The target is a DUF1499 domain-containing protein from Gammaproteobacteria.

Target sequence: MIGRLRALFRGPMPERMDAVPARLPPCPHAGNCVCSEEPEAPGHVPPLPAGSNPHETLARLADRLAATPRIRIRLQTAEYLHAECESRLFGFVDDLELRLDAAAGVIHVRSAARLGRHDFGVNRRRVAWLRHLLADRRRSG

Starting antibody Fv, with the heavy and light chains each numbered sequentially: VH: QVQLQQPGAELVKPGASVKLSCKASGYNFNNHAMHWVKQRPGHGLEWIGEIYLNNGYVNYNEKIQKKATLTADKSSSTAFMQLSSLTSEDSAVYYCARFYLSASGGVWGAGTTVTVSS VL: DILLTQSPAILSVSPGERVSFSCRASQSASSALHWYQQRTNGSPRLLIKYASSSVSGIPSRFSGSGSGTDFTLSINSVESEDIANYYCQQPRAYPYTFGSGTKLEIK

Here is the predicted structure of the unmutated complex.
Amino acid sequence: MIGRLRALFRGPMPERMDAVPARLPPCPHAGNCVCSEEPEAPGHVPPLPAGSNPHETLARLADRLAATPRIRIRLQTAEYLHAECESRLFGFVDDLELRLDAAAGVIHVRSAARLGRHDFGVNRRRVAWLRHLLADRRRSG
Amino acid sequence: QVQLQQPGAELVKPGASVKLSCKASGYNFNNHAMHWVKQRPGHGLEWIGEIYLNNGYVNYNEKIQKKATLTADKSSSTAFMQLSSLTSEDSAVYYCARFYLSASGGVWGAGTTVTVSS
Amino acid sequence: DILLTQSPAILSVSPGERVSFSCRASQSASSALHWYQQRTNGSPRLLIKYASSSVSGIPSRFSGSGSGTDFTLSINSVESEDIANYYCQQPRAYPYTFGSGTKLEIK
């Protein structure tokens, strides 16, 4: 029974994600979405630092995401990543996107729920978690 | 340890199709793309495309996608590449590979040698 | 497409010598460039990732440098087991591409 409800709560993947975006689109509102691309948009968060080897930094984040329960990488290039982040009980899906801007030295991030209007801070906390992983780089490397 | 198993050889006639397999073992890799690479004698390496086993998402090299079709069977951890309308220019070794790795380096299959002859 | 040009096609050196392999990209690959070794009848083996980052299990005599359009793989003291073809590969932009390769021969 819960498994069939999880299929309903998954929600459709946004059609735009069939292609690698040039920029991450702004959040329509801040209740269940954060994004770094547009400073004045709802749900703005600072981008992640790319470090001294930006492509390797994105690859290292991808490895951590791939090893995390209920996270599935849908697409990864050297400069873009899309992962689906599924909730444990009901299977709600957040879409996490990372876009490397190597020239600017940052990794832009967007984390957004597919369904509902309120995520209770989950997407903002996911970005904080990613930032923490980068701050601990000295220990992993 | 991760291994990619490919059959060693396929002999086919011009105009036919062939379906090449790549079975992965040694851990769960559904979160990684499987890449396919063609190597003709004297022509180096050519990227054909990639497929994600977890959802079947594919990207093709546009010059080759009309020739190749990538599919996957998640339950058997097997990726497939079908090559159609074969000509002598399709005679090559075809590798499956994981390009994207963190610490341990890339993993490549041993390759399947496809020979197209009358 | 980002085209990768490797030169020369053949390097012939004596054991113990330093050798360098050149890879030039037609447009910037930034640091997204990998180096592979392929021995006769073997599969490619990743030597250097992301231009200069080491790979576990690869001898320390292999190193990589460069960014943008000019990249170099170096072996600081060539050994007989290094006889192989060497390829650069860029994963920065679709389609992913490989260089034409450089064959290393030992005199």

All structures and changes in binding described here were computed, not measured.

## Mutant 1

The edits were heavy Asn31Tyr + Tyr52Ser. Asn31 had hydrogen-bonded to the target backbone at Ala66, Ile71 and Ile73, while Tyr52 lay along target residues 74–76. This mutant was predicted to bind far less tightly than the starting design. It had no reliable pose, perhaps because tyrosine could not reproduce asparagine's compact bonding and serine left a gap.

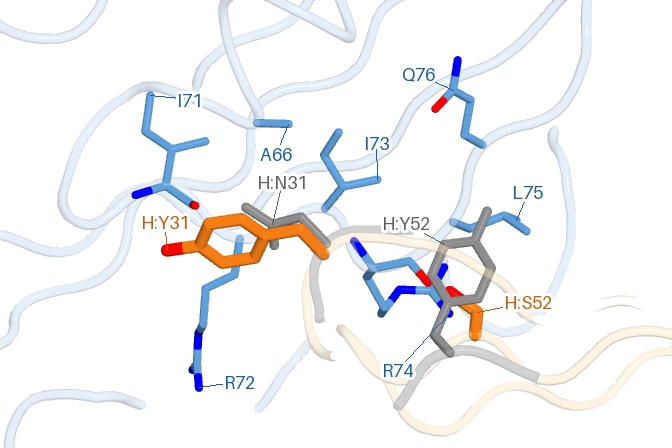
Heavy Asn31Tyr + Tyr52Ser overlaid on the earlier pose near target Ala66 and Ile71–Gln76, with old side chains gray, new ones orange and target residues blue. Only one of the repeated predictions is pictured each time, with dashes for its possible hydrogen bonds; some don't hold up in repeat predictions, and the text doesn't count them.

## Mutant 2

Next came heavy Asn55Ser + Ser104Asp and light Ser30Asp. Asn55 had grazed target Arg74, Ser30 had brushed target His55 and Ala102, and Ser104 had no steady contact. Predicted binding improved, making this the best design so far. Ser55 packed on target Arg72, and heavy Tyr57 gained a hydrogen bond to target Glu84. Neither aspartate explained the gain: Asp104 made no lasting contact, and Asp30 sat near the like-charged target Glu79.

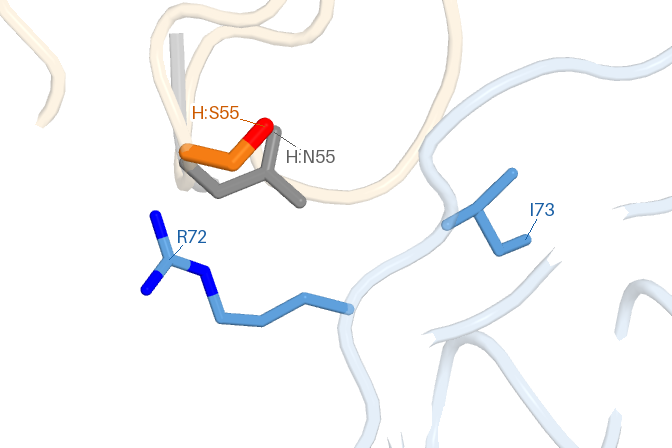
Heavy Asn55Ser by target Arg72 and Ile73, with the old binder overlaid on the new pose.

## Mutant 3

Light Pro91Phe + Tyr96Arg replaced a proline resting on target Ala78 and a tyrosine that packed on target Thr77 and bonded to the Gln76 backbone. Bearing these edits, the binder was expected to bind far less strongly. No dependable pose emerged. Added bulk and charge may have disrupted the fit against this target loop.

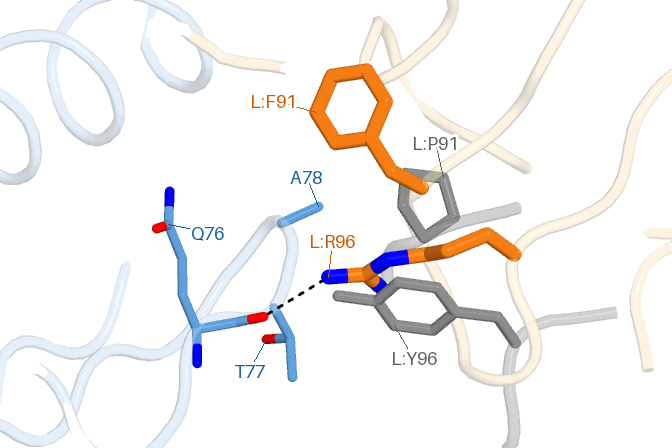
Light Pro91Phe + Tyr96Arg by target Gln76, Thr77 and Ala78.

## Mutant 4

This mutant combined heavy Asn31Met + His32Lys + Tyr100Trp with light Tyr96Thr. Asn31 and Tyr96 had bonded to target backbone, His32 had packed on target Asp63 and Ala66, and Tyr100 had grazed target Asp63 and Gln76. The best design so far remained the better predicted binder by a wide margin. Lys32 formed a salt bridge with target Asp63, but Met31 only packed on Ala66, and Trp100 and Thr96 held no steady contacts. One charge pair apparently could not repay the lost hydrogen bonds.

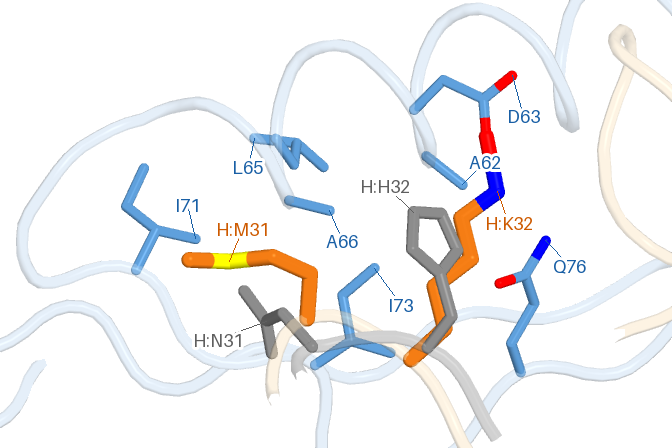
Heavy Asn31Met + His32Lys near target Asp63, Ala66, Ile71 and Ile73.

## Mutant 5

Heavy Tyr52Val accompanied light Asp30Asn + Ser31Met. Tyr52 had covered target Ile73–Leu75 and bonded to the Gln76 backbone, Asp30 lay near target Glu79, and Ser31 skimmed target His55. In the model, the combination seemed to hurt binding badly, and the pose was uncertain. Valine, like serine earlier, may have been too short to reach the target strand.

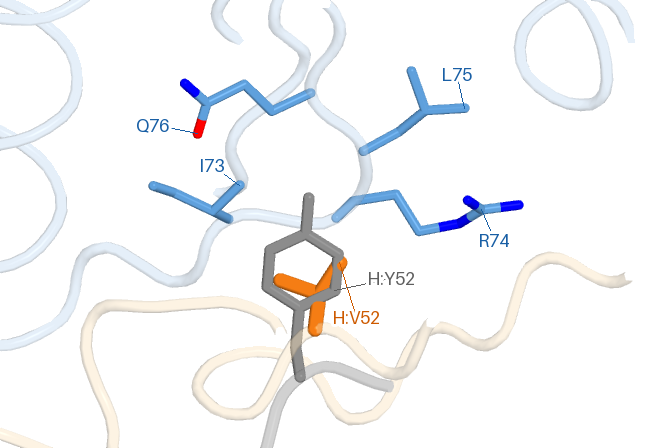
Heavy Tyr52Val overlaid on the earlier pose along target Ile73–Gln76.

## Mutant 6

The edits were heavy Tyr100Leu and light Pro91Met. Tyr100 had only marginal contacts, whereas Pro91 packed on target Ala78 and shared a backbone hydrogen bond with it. They yielded a binder predicted to grip far less firmly, with no convincing pose. Losing proline's rigid ring may have loosened its loop, though the leucine could also have contributed.

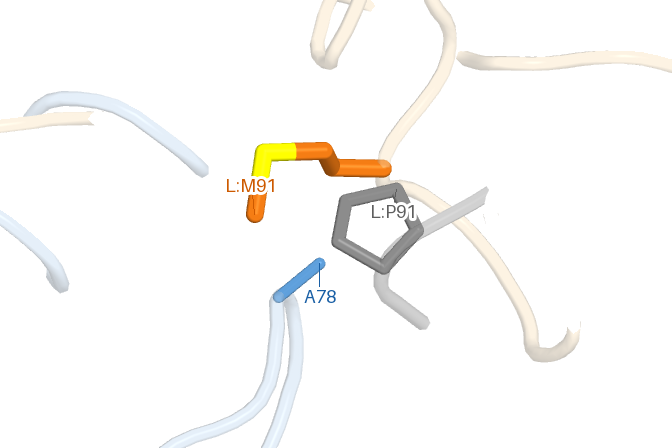
Light Pro91Met beside target Ala78.

## Mutant 7

Heavy Asn59Ile joined light Ser31Asn + Tyr50Leu + Arg92His. Asn59 had bonded to target Arg74, Ser31 and Tyr50 had met target His55, and Arg92 had formed a salt bridge with target Glu79. The mutant was computed to bind far less tightly than the best design so far. Its placement was unresolved. Histidine, shorter and mostly neutral, would be a poor partner for glutamate, but that was only one possible cause.

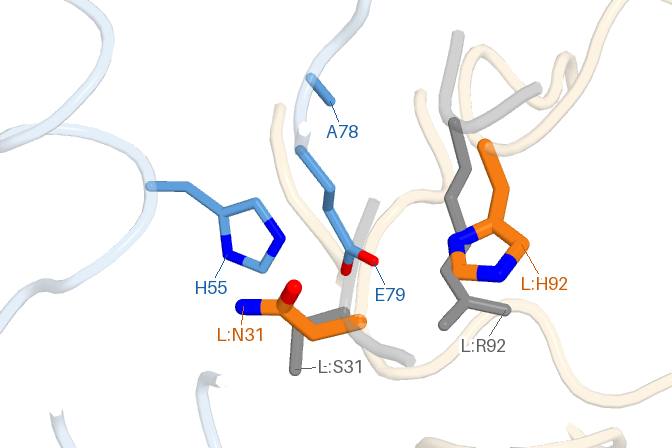
Light Arg92His + Ser31Asn overlaid on the earlier pose near target His55, Ala78 and Glu79.

## Mutant 8

Here heavy His32Phe + Ser102Lys came with light Asp30Ala. His32 had rested on target Asp63 and Ala66, Ser102 had packed on target Ala59 and bonded to Asp63, and Asp30 neighboured target Glu79. Predicted binding worsened sharply, leaving no trustworthy pose. Although lysine complements aspartate's charge, it may have been too long to fit against the target helix.

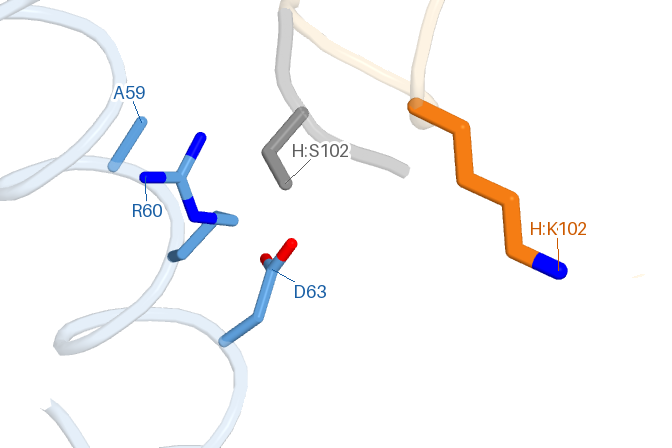
Heavy Ser102Lys overlaid on the earlier pose by target Ala59, Arg60 and Asp63.

## Mutant 9

Heavy Ser102Ala changed the same helix-facing serine, while light Tyr94His replaced a ring that touched target Val20, Leu75 and Thr77 and bonded to the Gln76 backbone. With these edits, the binder was predicted to bind more strongly and became the best design so far. Ala102 packed on target Ala59 and Arg60 and bonded to Asp63 through its backbone, suggesting that smallness mattered more than a hydroxyl. His94 kept only Leu75, but heavy Tyr100 and light Ser31 gained hydrogen bonds to target Glu56 and His55, respectively.

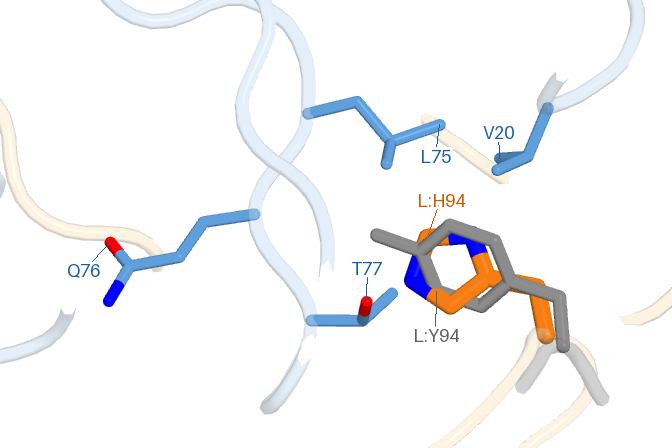
Light Tyr94His near target Val20 and Leu75–Thr77.

## Mutant 10

Heavy Asn59Ala + Tyr100Arg were paired with light Asp30Thr + Tyr50Leu. Asn59 had bonded to the target's Arg74 backbone and Tyr100 to its Glu56, while Asp30 lay near its Glu79 and Tyr50 against its His55. Of the two designs, the model greatly preferred the best design so far. Thr30 bonded to target His55 and Glu79, and Leu50 retained His55. However, Ala59 lost contact and Arg100 merely brushed target Asp63, losses that probably outweighed the gains.

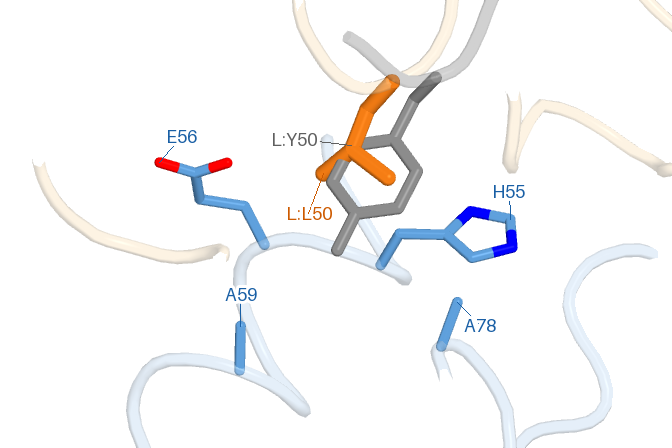
Light Tyr50Leu near target His55, Glu56, Ala59 and Ala78.

## Mutant 11

The edits were heavy Asn31Tyr + Tyr57Gln. Asn31 had bonded to the target's Ala66 backbone, and Tyr57 to its Arg10 and Glu84. Together they appeared very damaging to modelled binding. Gln57 bonded to target Arg72 instead, while Tyr31 packed on Ala66 and Ala67 without a hydrogen bond. Neighbouring heavy His32 lost its packing, hinting that the larger ring displaced the loop.

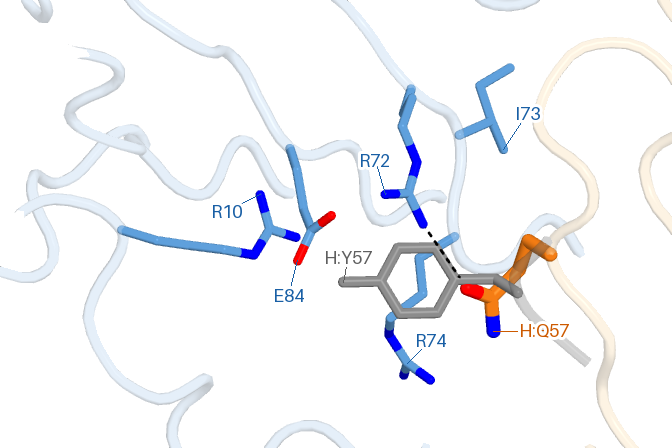
Heavy Tyr57Gln among target Arg10, Arg72–Arg74 and Glu84.

## Mutant 12

Heavy Tyr100Phe + Leu101Ala came with light Pro91Val + His94Gln. On the target, Tyr100 had bonded to Glu56, Leu101 had grazed Asp63, Pro91 had held Ala78, and His94 had touched Leu75. The resulting binder was expected to grip less firmly. The pose shifted and Phe100 settled on target Gln76–Ala78, but Val91 hardly reached Ala78 and Gln94 lost contact. Those light-chain losses may have been the cost.

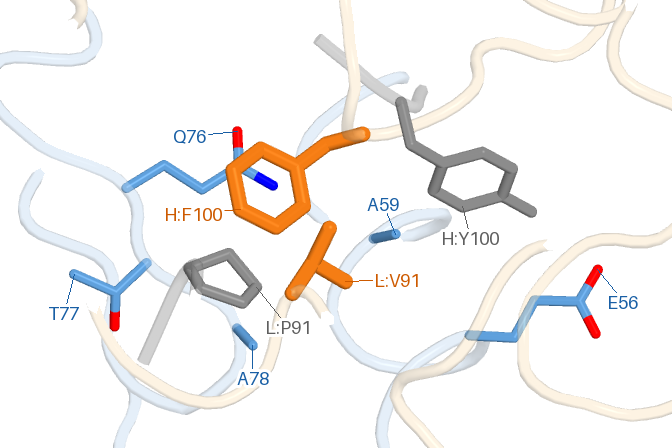
Heavy Tyr100Phe and light Pro91Val near target Glu56, Ala59 and Gln76–Ala78.

## Mutant 13

Heavy Ala33Pro + Tyr100Phe joined light Ser31Asn. Ala33 had no steady contact, while Tyr100 bonded to target Glu56 and Ser31 to target His55. This mutant was predicted to bind far less tightly and could not be placed reliably. Proline may have distorted the region next to heavy Asn31, or asparagine may have crowded target His55.

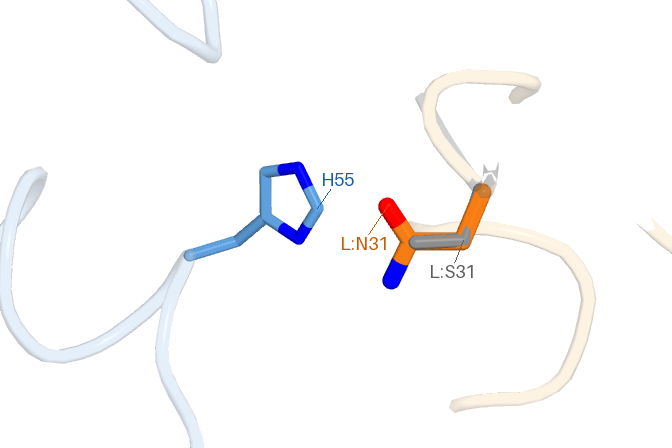
Light Ser31Asn overlaid on the earlier pose beside target His55.

## Mutant 14

The edits were heavy Tyr52Met + Tyr57Leu + Tyr100Phe + Ala103Thr. On the target, Tyr52 had lined Ile73–Gln76, Tyr57 had bonded to Arg10 and Glu84, Tyr100 to Glu56, and the Ala103 backbone to Asp63. Computed binding improved, and all four edits were kept.

In a shifted pose, Met52 packed on target Leu75 and Gln76, Phe100 covered Gln76–Ala78, and Leu57 made only glancing contacts. Thr103 added packing and a side-chain hydrogen bond to target Asp63, and heavy Asn31 and Asn54 regained bonds to the target's Ile73 backbone. These gains plausibly offset the lost tyrosine bonds, though no edit could be credited alone.

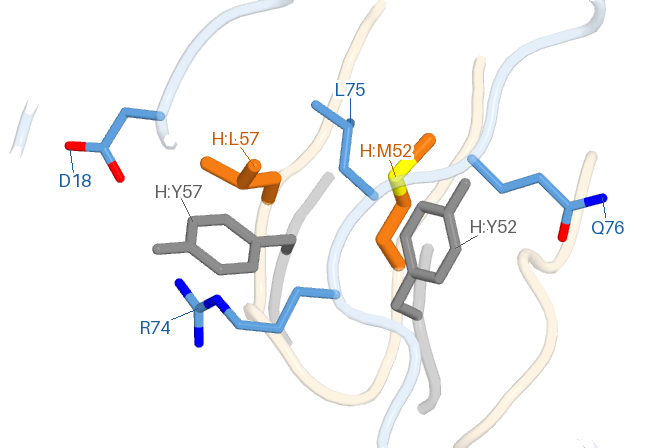
Heavy Tyr52Met + Tyr57Leu near target Asp18 and Arg74–Gln76, with the old binder overlaid on the new pose.

## What the predictions favored

Mutant 14, which inherited the edits of mutants 2 and 9, was the best overall, with a confidently modelled interface and far better predicted binding than the start.

Its sequence: VH: QVQLQQPGAELVKPGASVKLSCKASGYNFNNHAMHWVKQRPGHGLEWIGEIMLNSGLVNYNEKIQKKATLTADKSSSTAFMQLSSLTSEDSAVYYCARFFLATDGGVWGAGTTVTVSS VL: DILLTQSPAILSVSPGERVSFSCRASQSADSALHWYQQRTNGSPRLLIKYASSSVSGIPSRFSGSGSGTDFTLSINSVESEDIANYYCQQPRAHPYTFGSGTKLEIK

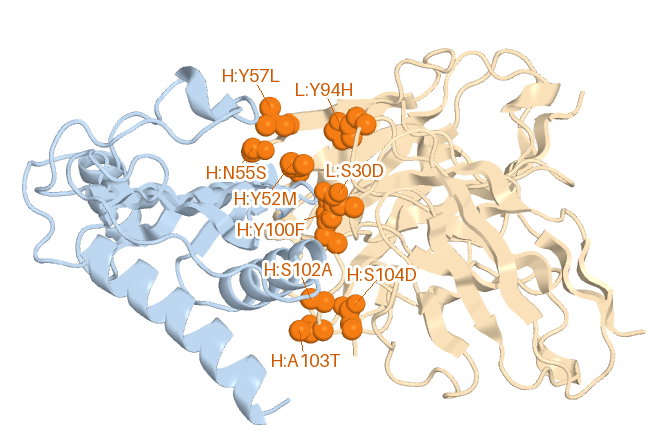
The final complex, with the target pale blue, the binder pale orange and side chains that differ from the start as orange spheres.

The predictions favored compact polar side chains along the target's exposed backbone from Ala66 to Arg74, supplied by heavy Asn31, Asn54 and Ser55. Target Leu75–Ala78 suited a long side chain at heavy 52 and a ring at heavy 100, although phenylalanine there also appeared in two weaker mutants. The target helix at Ala59–Asp63 suited a small residue at heavy 102 and a hydroxyl at heavy 103.

On the light chain, Ser31, Tyr50 and Ser53 met target Asn53–Glu56 with hydrogen bonds and ring packing, while Lys49 and Arg92 paired with target Glu56 and Glu79.

Every mutant that shortened heavy 52 to serine or valine, enlarged heavy 31 or light 31, or replaced light Pro91 or Tyr96 was predicted to bind worse. Because edits always came in groups, these were patterns to avoid rather than proven individual effects.